Biochemist: The target is a DUF6894 domain-containing protein from Chelatococcus, possibly just one domain of it, and the binder is a nanobody.

Target sequence: MRYYFHLSTGREIVLDDCGLERSDLDEVRIEVMQAIEELRDENPFANWDGWRFDVTDATGSRLFSVFLTTPLH

Starting nanobody: QVQLVESGGGLVQAGGSLRLSCAASGRTFSTSWMGWFRQAPGKEREIVGAIHGRRGLKYYADSVRGRVTISRDYAQNTVYLQMNSLKPEDTAVYYCAAWAKGKGLNFGNTGDVNYWGQGTQVTVSS

The predicted pose of the binder on its target:
């Protein structure tokens, strides 16, 4: 199943139009946490308040969300 | 040392399409944002769209959403802007931009941009 990892504040949307093929939600959650870690490492002084990843299926239905402020440990 | 070179601008009729290219040299931007601004006569430079270097996440300004597509060739360090359904109000000089490390997400802030291209003119006639 292909999953899309959109970055959003509710007003600003940064689209993932490629997505990733994954077979279960545990893999999807690992991918989201890796993406958050990468963005936070690349932008160490950014204010992530209100930013989240919205994970969707191919129809655009939101499956779950993770805020970029989520603890990584 | 870093150079951004735009190409693909020109004159096009309303409803037409153009593809802009921005070749980057000197440094890789594989972990930073790159994108496009535009400036119409008498207006401030405004964001068009941006693409993340590693994740390929894409941002589009509301004024162009649905009509433009940004893409990136990492091997050639090149960013593309495909513009469709062009309107006369899209007439502007289009600038390639590379954001400073640790910047992005506040895309309208030109002060966060570290490198600018020379600009390429896009003119849309009715």
């Amino acid at each position: 199943m292909r999953y899309y990892f959109h970055l959003s504040t509710g007003r600003e949307i940064v689209l993932d139009d490629c997505g990733l093929e994954r077979s279960d939600l545990d893999e999807v959650r690992i991918e989201v946490m890796q993406a958050i870690e990468e963005l936070r490492d690349e932008n160490p002084f950014a204010n992530w308040d209100g930013w989240r990843f919205d994970v969707t299926d191919a129809t655009g239905s939101r499956l779950f969300s993770v805020f970029l402020t989520t603890p990584l440990h | 040392q870093v150079q951004l070179v735009e190409s693909g601008g020109g004159l096009v009729q309303a409803g037409g399409s153009l593809r802009l290219s921005c070749a980057a040299s000197g440094r890789t931007f594989s972990t930073s944002w790159m994108g496009w601004f535009r400036q119409a006569p008498g207006k401030e430079r405004e964001i068009v769209g941006a693409i993340h270097g590693r994740r390929g996440l894409k941002y589009y300004a509301d004024s162009v959403r649905g009509r433009v597509t940004i893409s990136r060739d990492y091997a050639q360090n090149t960013v593309y802007l495909q513009m469709n359904s062009l309107k006369p109000e899209d007439t502007a000089v289009y600038y390639c931009a590379a954001w400073a490390k640790g910047k992005g997400l506040n895309f309208g802030n030109t002060g966060d941009v570290n490198y600018w291209g020379q600009g390429t003119q896009v003119t849309v006639s009715s």

Where do they meet?

Structural biologist: At an acidic site with hydrophobic patches, spanning the target's strand region from E12 to C18, a helix bearing E31, E38 and E42, and a loop with N43, W48 and W51. All structures and binding outcomes here are predicted, not measured. Numbering runs sequentially along each chain, without an antibody scheme. Every edit is to the nanobody, and each variant is built on and compared with the best design so far, the template.

Biochemist: Does L57F with L105M make the nanobody bind better?

Structural biologist: No, it is predicted to bind worse. L57 in CDR2 rests against target D16 and F53, and L105 in CDR3 against target W48 and W51. The variant has no reliable pose, so I can't say which replacement fits poorly.

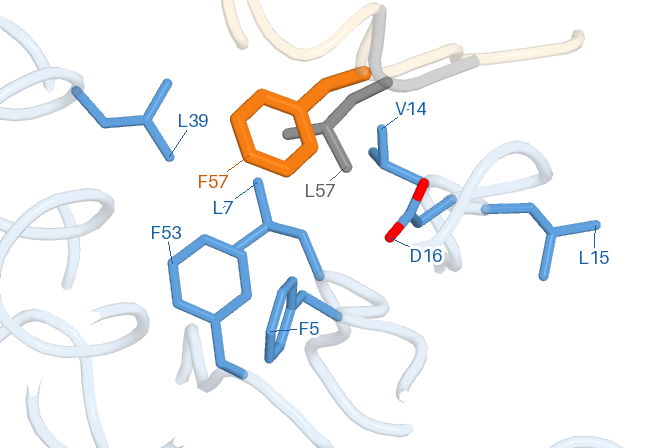
L57F near target D16, L39 and F53, with the old side chain gray, the new one orange and target residues blue. Here and below, any dashes link polar atoms that lie close in one sampled model; the text goes by what most predictions agree on, which may be fewer bonds.

Biochemist: Consider L105T with F107A. Does that raise, lower or preserve binding?

Structural biologist: It lowers predicted binding. L105 lies against the target's tryptophans, while F107, also in CDR3, only grazes target V14. Shrinking both may remove useful hydrophobic surface, though the new contacts are uncertain.

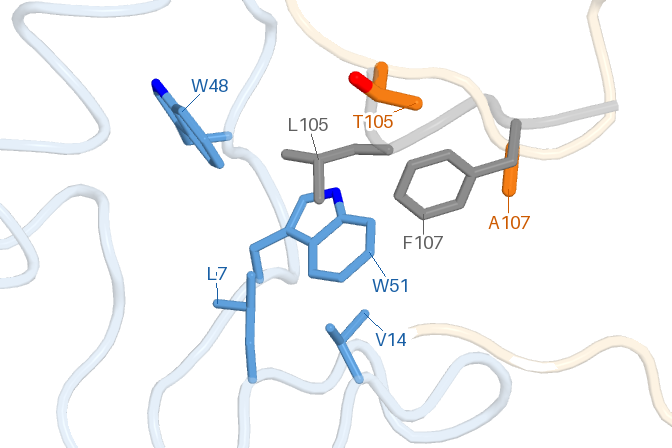
L105T and F107A overlaid on the template's pose, near target V14, W48 and W51.

Biochemist: Would K58T with F107L be preferred over the template?

Structural biologist: No, the prediction favors the template. K58 in CDR2 pairs its backbone with target L15 and forms a salt bridge with target D17. Threonine cannot supply that charge, and leucine removes the ring near target V14. Without a dependable pose, either could be responsible.

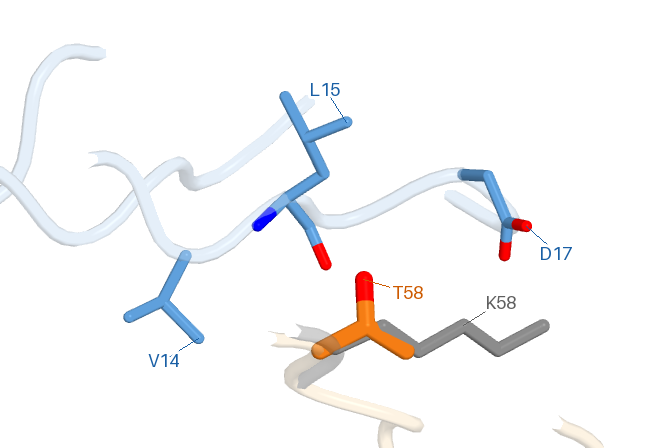
K58T overlaid on the template's pose, near target V14, L15 and D17.

Biochemist: Is R54Y with K58Y an improvement?

Structural biologist: No, it's a predicted step backward. In the template, these CDR2 residues form salt bridges with target E42 and D17, respectively. The variant can't be placed with confidence, but giving up positive charges plausibly hurts on such an acidic surface.

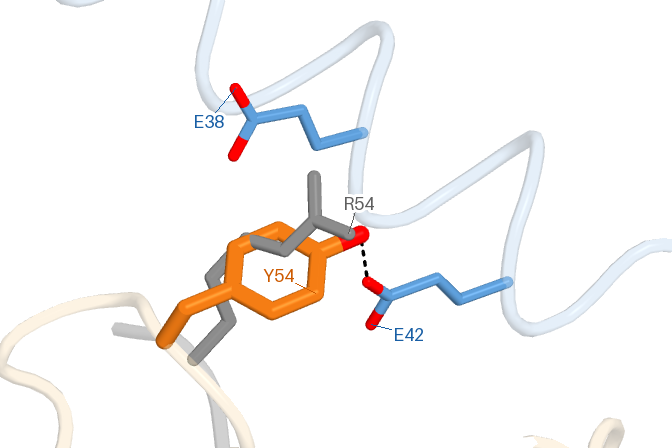
R54Y beside target E38 and E42.

Biochemist: Does G56S with G108K make a weaker or stronger partner?

Structural biologist: A far stronger one, by prediction. G56 in CDR2 hardly reaches target L15, whereas serine hydrogen-bonds to target D17. G108 in CDR3 has no lasting contact, whereas lysine forms a salt bridge with target E12. The pair seems to secure both ends of the target strand, though I can't divide the credit. Both edits enter the template.

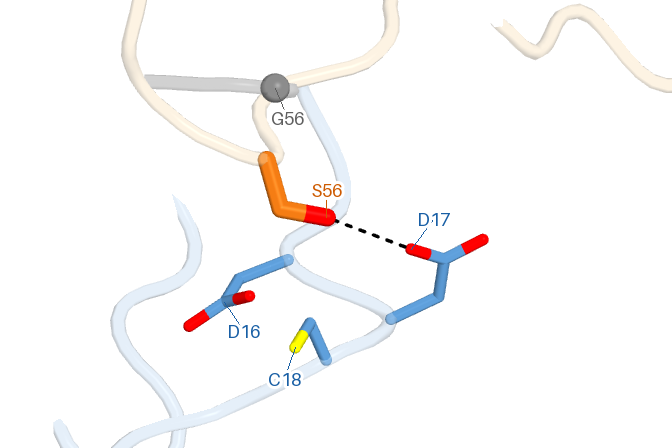
G56S beside target D16, D17 and C18.

Biochemist: Describe how G102K with L105I binds compared with that template.

Structural biologist: More weakly, in the model. In CDR3, K102 keeps glycine's backbone hydrogen bond with target E42, adds one to the target's D41 backbone and touches its P44. But L105, now against target N43 and W48, loses W48 on becoming isoleucine. That loss may outweigh the additions.

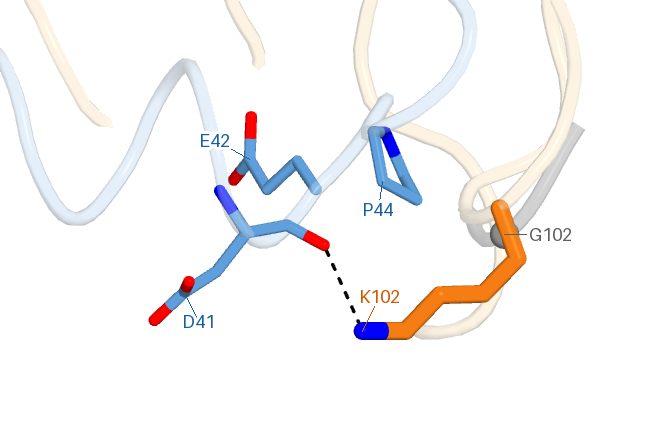
G102K beside target D41, E42 and P44.

Biochemist: Does L57F with L105R improve binding?

Structural biologist: No, predicted binding is far worse. In this template L57 nestles among target V14, L39 and F53, and L105 meets target N43 and W48. No trustworthy pose emerges. The ring might crowd the first patch, and a charge might suit the second poorly.

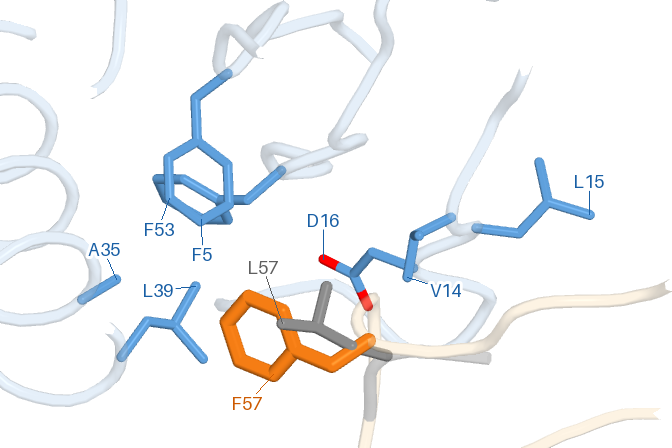
L57F overlaid on the template's pose, near target V14, L39 and F53.

Biochemist: Take T31I with L105F. Is binding raised, lowered or preserved?

Structural biologist: Raised, the prediction says. Position 31 in CDR1 makes no stable contact before or after. F105 keeps leucine's partners, target N43 and W48, while binder F107 settles against target V14 and W51, and binder R55 against target E38. An aromatic ring may fit beside the tryptophan better and help seat F107. Both edits are carried forward.

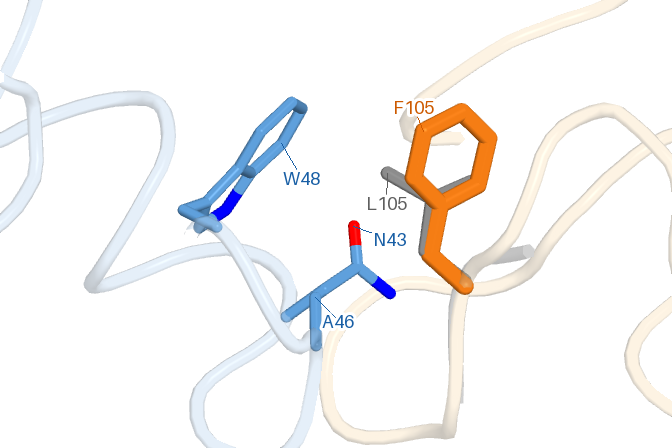
L105F beside target N43, A46 and W48.

Biochemist: Would you prefer F105L with K108G to the updated template?

Structural biologist: No, the template is expected to bind better. Leucine still reaches target N43 and W48, but glycine drops the salt bridge to target E12, and binder F107 loses its hold on target V14 and W51. Either loss could matter.

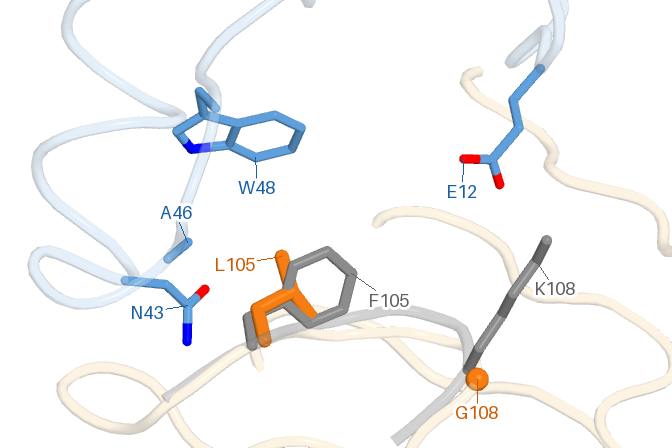
F105L and K108G with target E12, N43, A46 and W48.

Biochemist: Is S56Y with K101F an advance?

Structural biologist: No, it's a large predicted setback. Y56 trades serine's hydrogen bond to target D17 for contact with target C18. F101 in CDR3 lies against target E42 as lysine does, but without a complementary charge. Both edits may sacrifice favorable interactions with acidic groups.

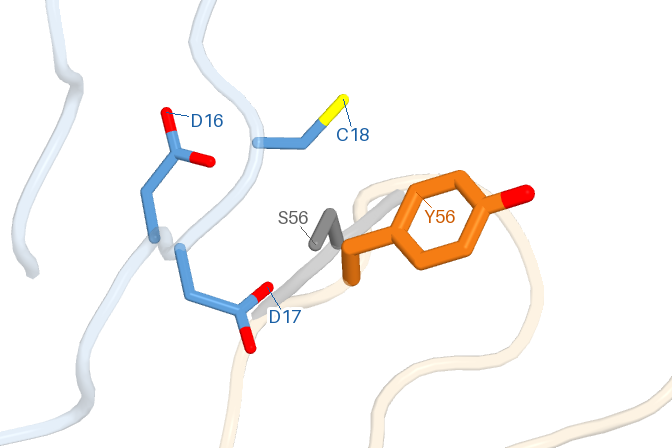
S56Y beside target D16, D17 and C18.

Biochemist: Is the variant with S32N and K58L weaker or stronger?

Structural biologist: Much weaker, as modelled. In CDR1, N32 keeps serine's contacts with target E42 and N43 and adds a hydrogen bond to that glutamate. L58 retains the backbone pairing with target L15 but loses the salt bridge to target D17. Binder S56 also leaves D17 for target C18, while binder W33 and H52 come away from target V14 and L39. The loosening seems to spread beyond the edited positions.

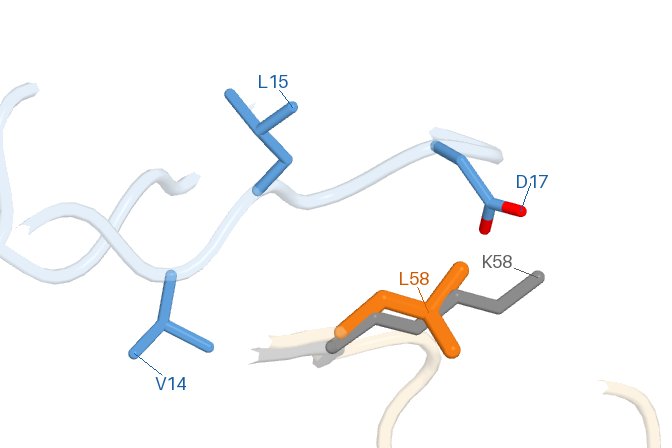
K58L beside target V14, L15 and D17.

Biochemist: How does R55K with K108S compare with the template?

Structural biologist: It is predicted to bind more weakly. R55 in CDR2 bridges target E31 and E38, whereas lysine keeps only the E38 bridge, perhaps because it lacks arginine's broad guanidinium group. S108 gives up target E12. Binder H52 also loses target L39, and binder S56 switches from target D17 to D16, so no single cause stands out.

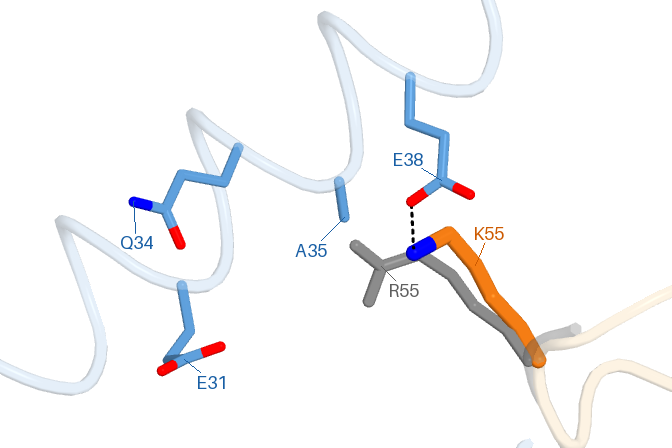
R55K beside target E31, A35 and E38.

Biochemist: Does S56V with Y59F make it bind better?

Structural biologist: No, computed binding falls sharply. V56 touches target C18 instead of hydrogen-bonding to target D17. F59 in CDR2 stays against target E12 and V14 but loses tyrosine's hydrogen bond to E12. Each edit removes a hydroxyl that serves a carboxylate, which likely explains the drop.

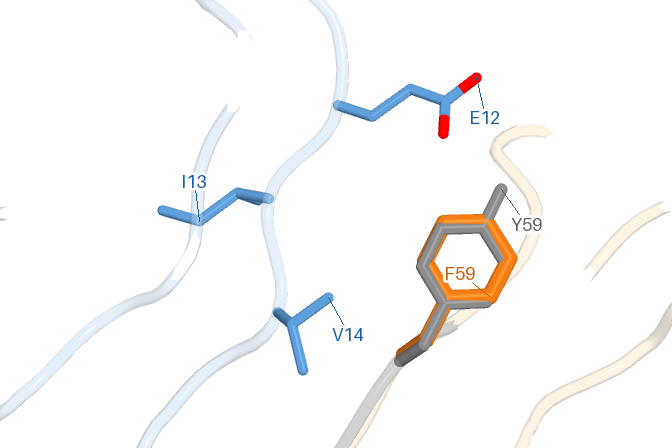
Y59F beside target E12, I13 and V14.

Biochemist: Consider W33F with N114D. Does binding rise, fall or hold?

Structural biologist: It falls a long way in the prediction. W33 in CDR1 leans on target V14, which the smaller phenylalanine only brushes. Binder S32 loses target E42 and N43, and binder A100 loses its backbone hydrogen bond to that asparagine. Position 114 in CDR3 has no persistent contact either way, though added negative charge could be unwelcome near this target.

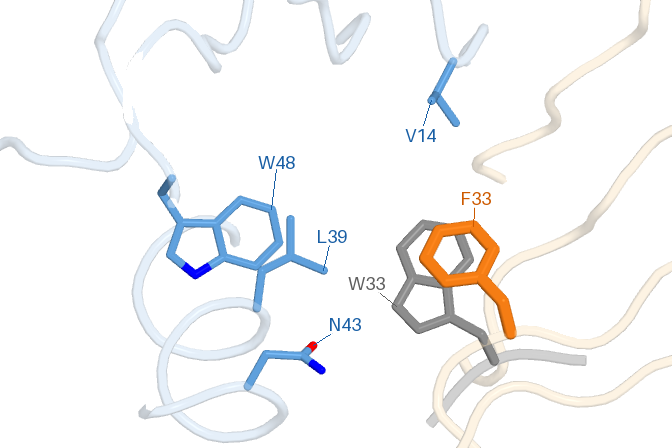
W33F among target V14, L39, N43 and W48.

Biochemist: Would S32N with R54W be the better choice for engaging the target?

Structural biologist: No, the template is predicted to bind far better. N32 hydrogen-bonds to target E42 as well as N43, but loses serine's packing against E42. W54 lies against target E38 and E42, without the salt bridge that R54 now makes to E38. Binder R55 and K101 also lose packing on those glutamates. Bulk appears a poor substitute for charge, although S32N may share the blame.

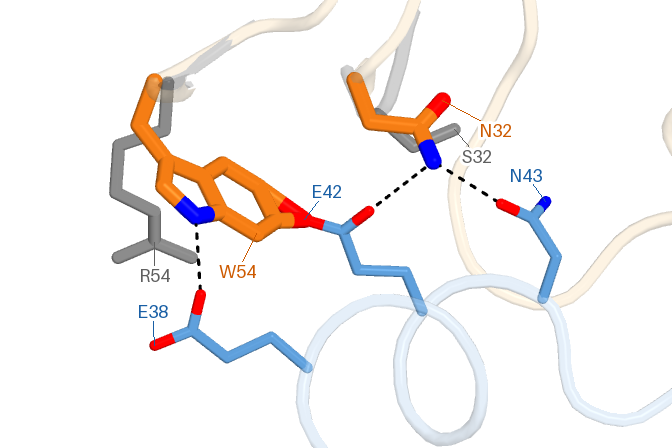
S32N and R54W with target E38, E42 and N43.

Biochemist: Is K58R with K103Q an improvement?

Structural biologist: No, it's a step back in the model. R58 keeps lysine's contacts with target L15 and D17, and Q103 in CDR3 keeps the backbone hydrogen bond to target N43, so those don't explain it. Binder S56 shifts from target D17 to D16 and C18, which might contribute, as might the charge lost at 103.

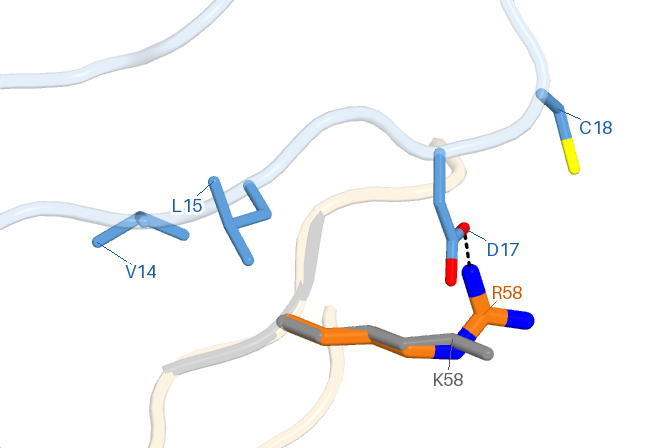
K58R beside target L15, D17 and C18.

Biochemist: Does F29S with F105L give a weaker or stronger partner?

Structural biologist: Weaker, the prediction suggests. Neither residue at 29, in CDR1, holds a contact with the target. L105 still meets target N43 and W48, but binder F107 again slips from target V14 and W51. That supports the idea that F105 helps position F107, though F29S could affect its own loop.

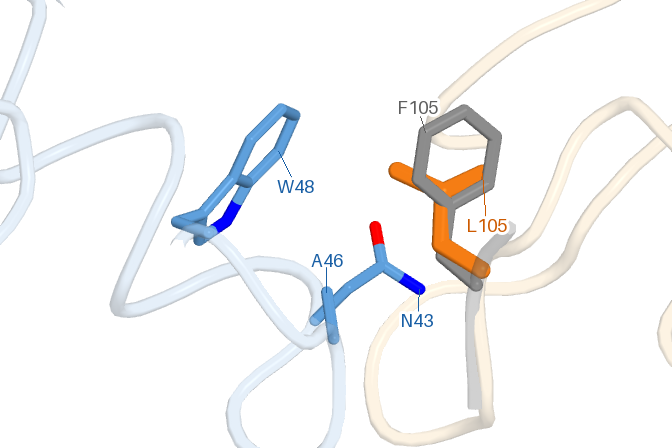
F105L beside target N43, A46 and W48.

Biochemist: Describe the binding of W33Y with S56L relative to the template.

Structural biologist: It is expected to be far weaker. Leucine cannot reproduce serine's hydrogen bond to target D17, and tyrosine may cover target V14 less well than tryptophan. That is inference, since the variant's pose is unresolved.

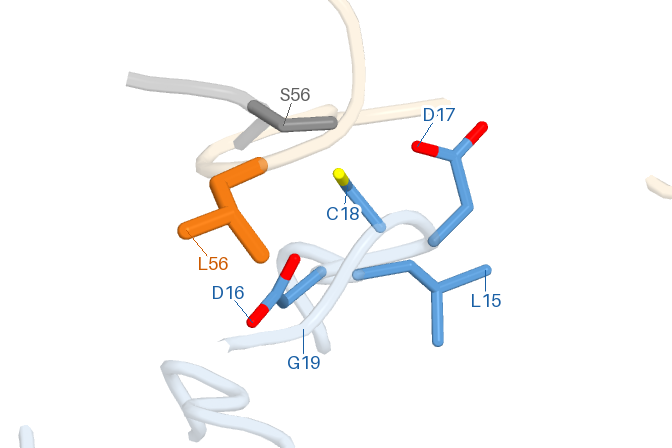
S56L overlaid on the template's pose, near target D16, D17 and C18.

Biochemist: Does S32H with L57R help binding?

Structural biologist: No, predicted binding is much worse. S32 fits against target E42 and N43, where histidine may be too large. L57 touches target V14, D16 and F53, so arginine would bring charge into a largely hydrophobic spot, despite the aspartate. There is no reliable pose to confirm either idea.

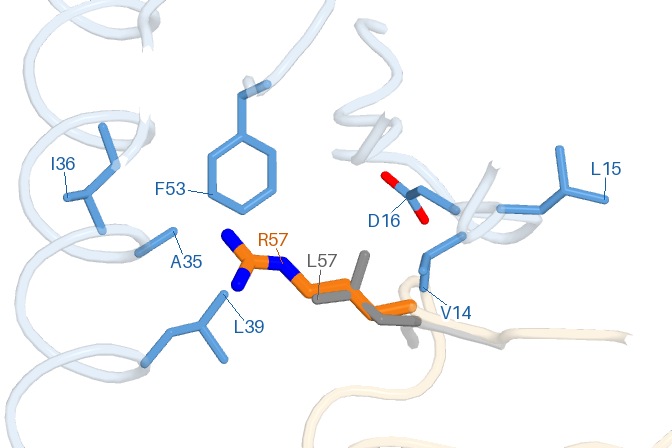
L57R overlaid on the template's pose, near target V14, D16, L39 and F53.

Biochemist: Which design comes out best overall?

Structural biologist: The one carrying T31I, G56S, L105F and G108K. It is predicted to bind far better than the start, with a confidently modelled interface.

Final nanobody: QVQLVESGGGLVQAGGSLRLSCAASGRTFSISWMGWFRQAPGKEREIVGAIHGRRSLKYYADSVRGRVTISRDYAQNTVYLQMNSLKPEDTAVYYCAAWAKGKGFNFKNTGDVNYWGQGTQVTVSS

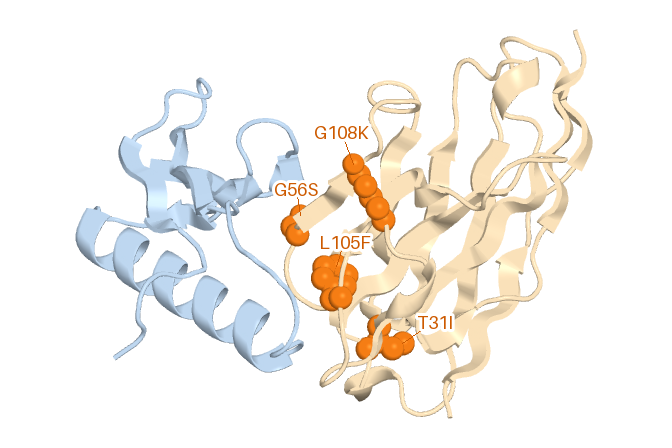
The final complex, with the target pale blue, the binder pale orange and the side chains from T31I, G56S, L105F and G108K as orange spheres.

Biochemist: So what does this target want from a binder?

Structural biologist: The predictions favor positive charges and hydroxyls facing its acidic groups. Binder R54 and R55 meet target E38, with R55 also reaching target E31. Binder K58 and S56 share target D17, and binder K108 and Y59 share target E12. Binder S32, H52 and the CDR3 backbone hold target E42 and N43.

For the hydrophobic patches, they favor leucine at binder 57 and tryptophan at 33 around target V14, and phenylalanines at binder 105 and 107 against target W48 and W51.

Because the edits come in pairs, individual preferences remain inferences. Still, the predictions argue against removing the salt bridges, putting hydrophobic residues at 56, enlarging 32 or 57, or shrinking 33. Nor do they favor positive charge everywhere: it seems to help where it meets a carboxylate without disturbing the hydrophobic packing.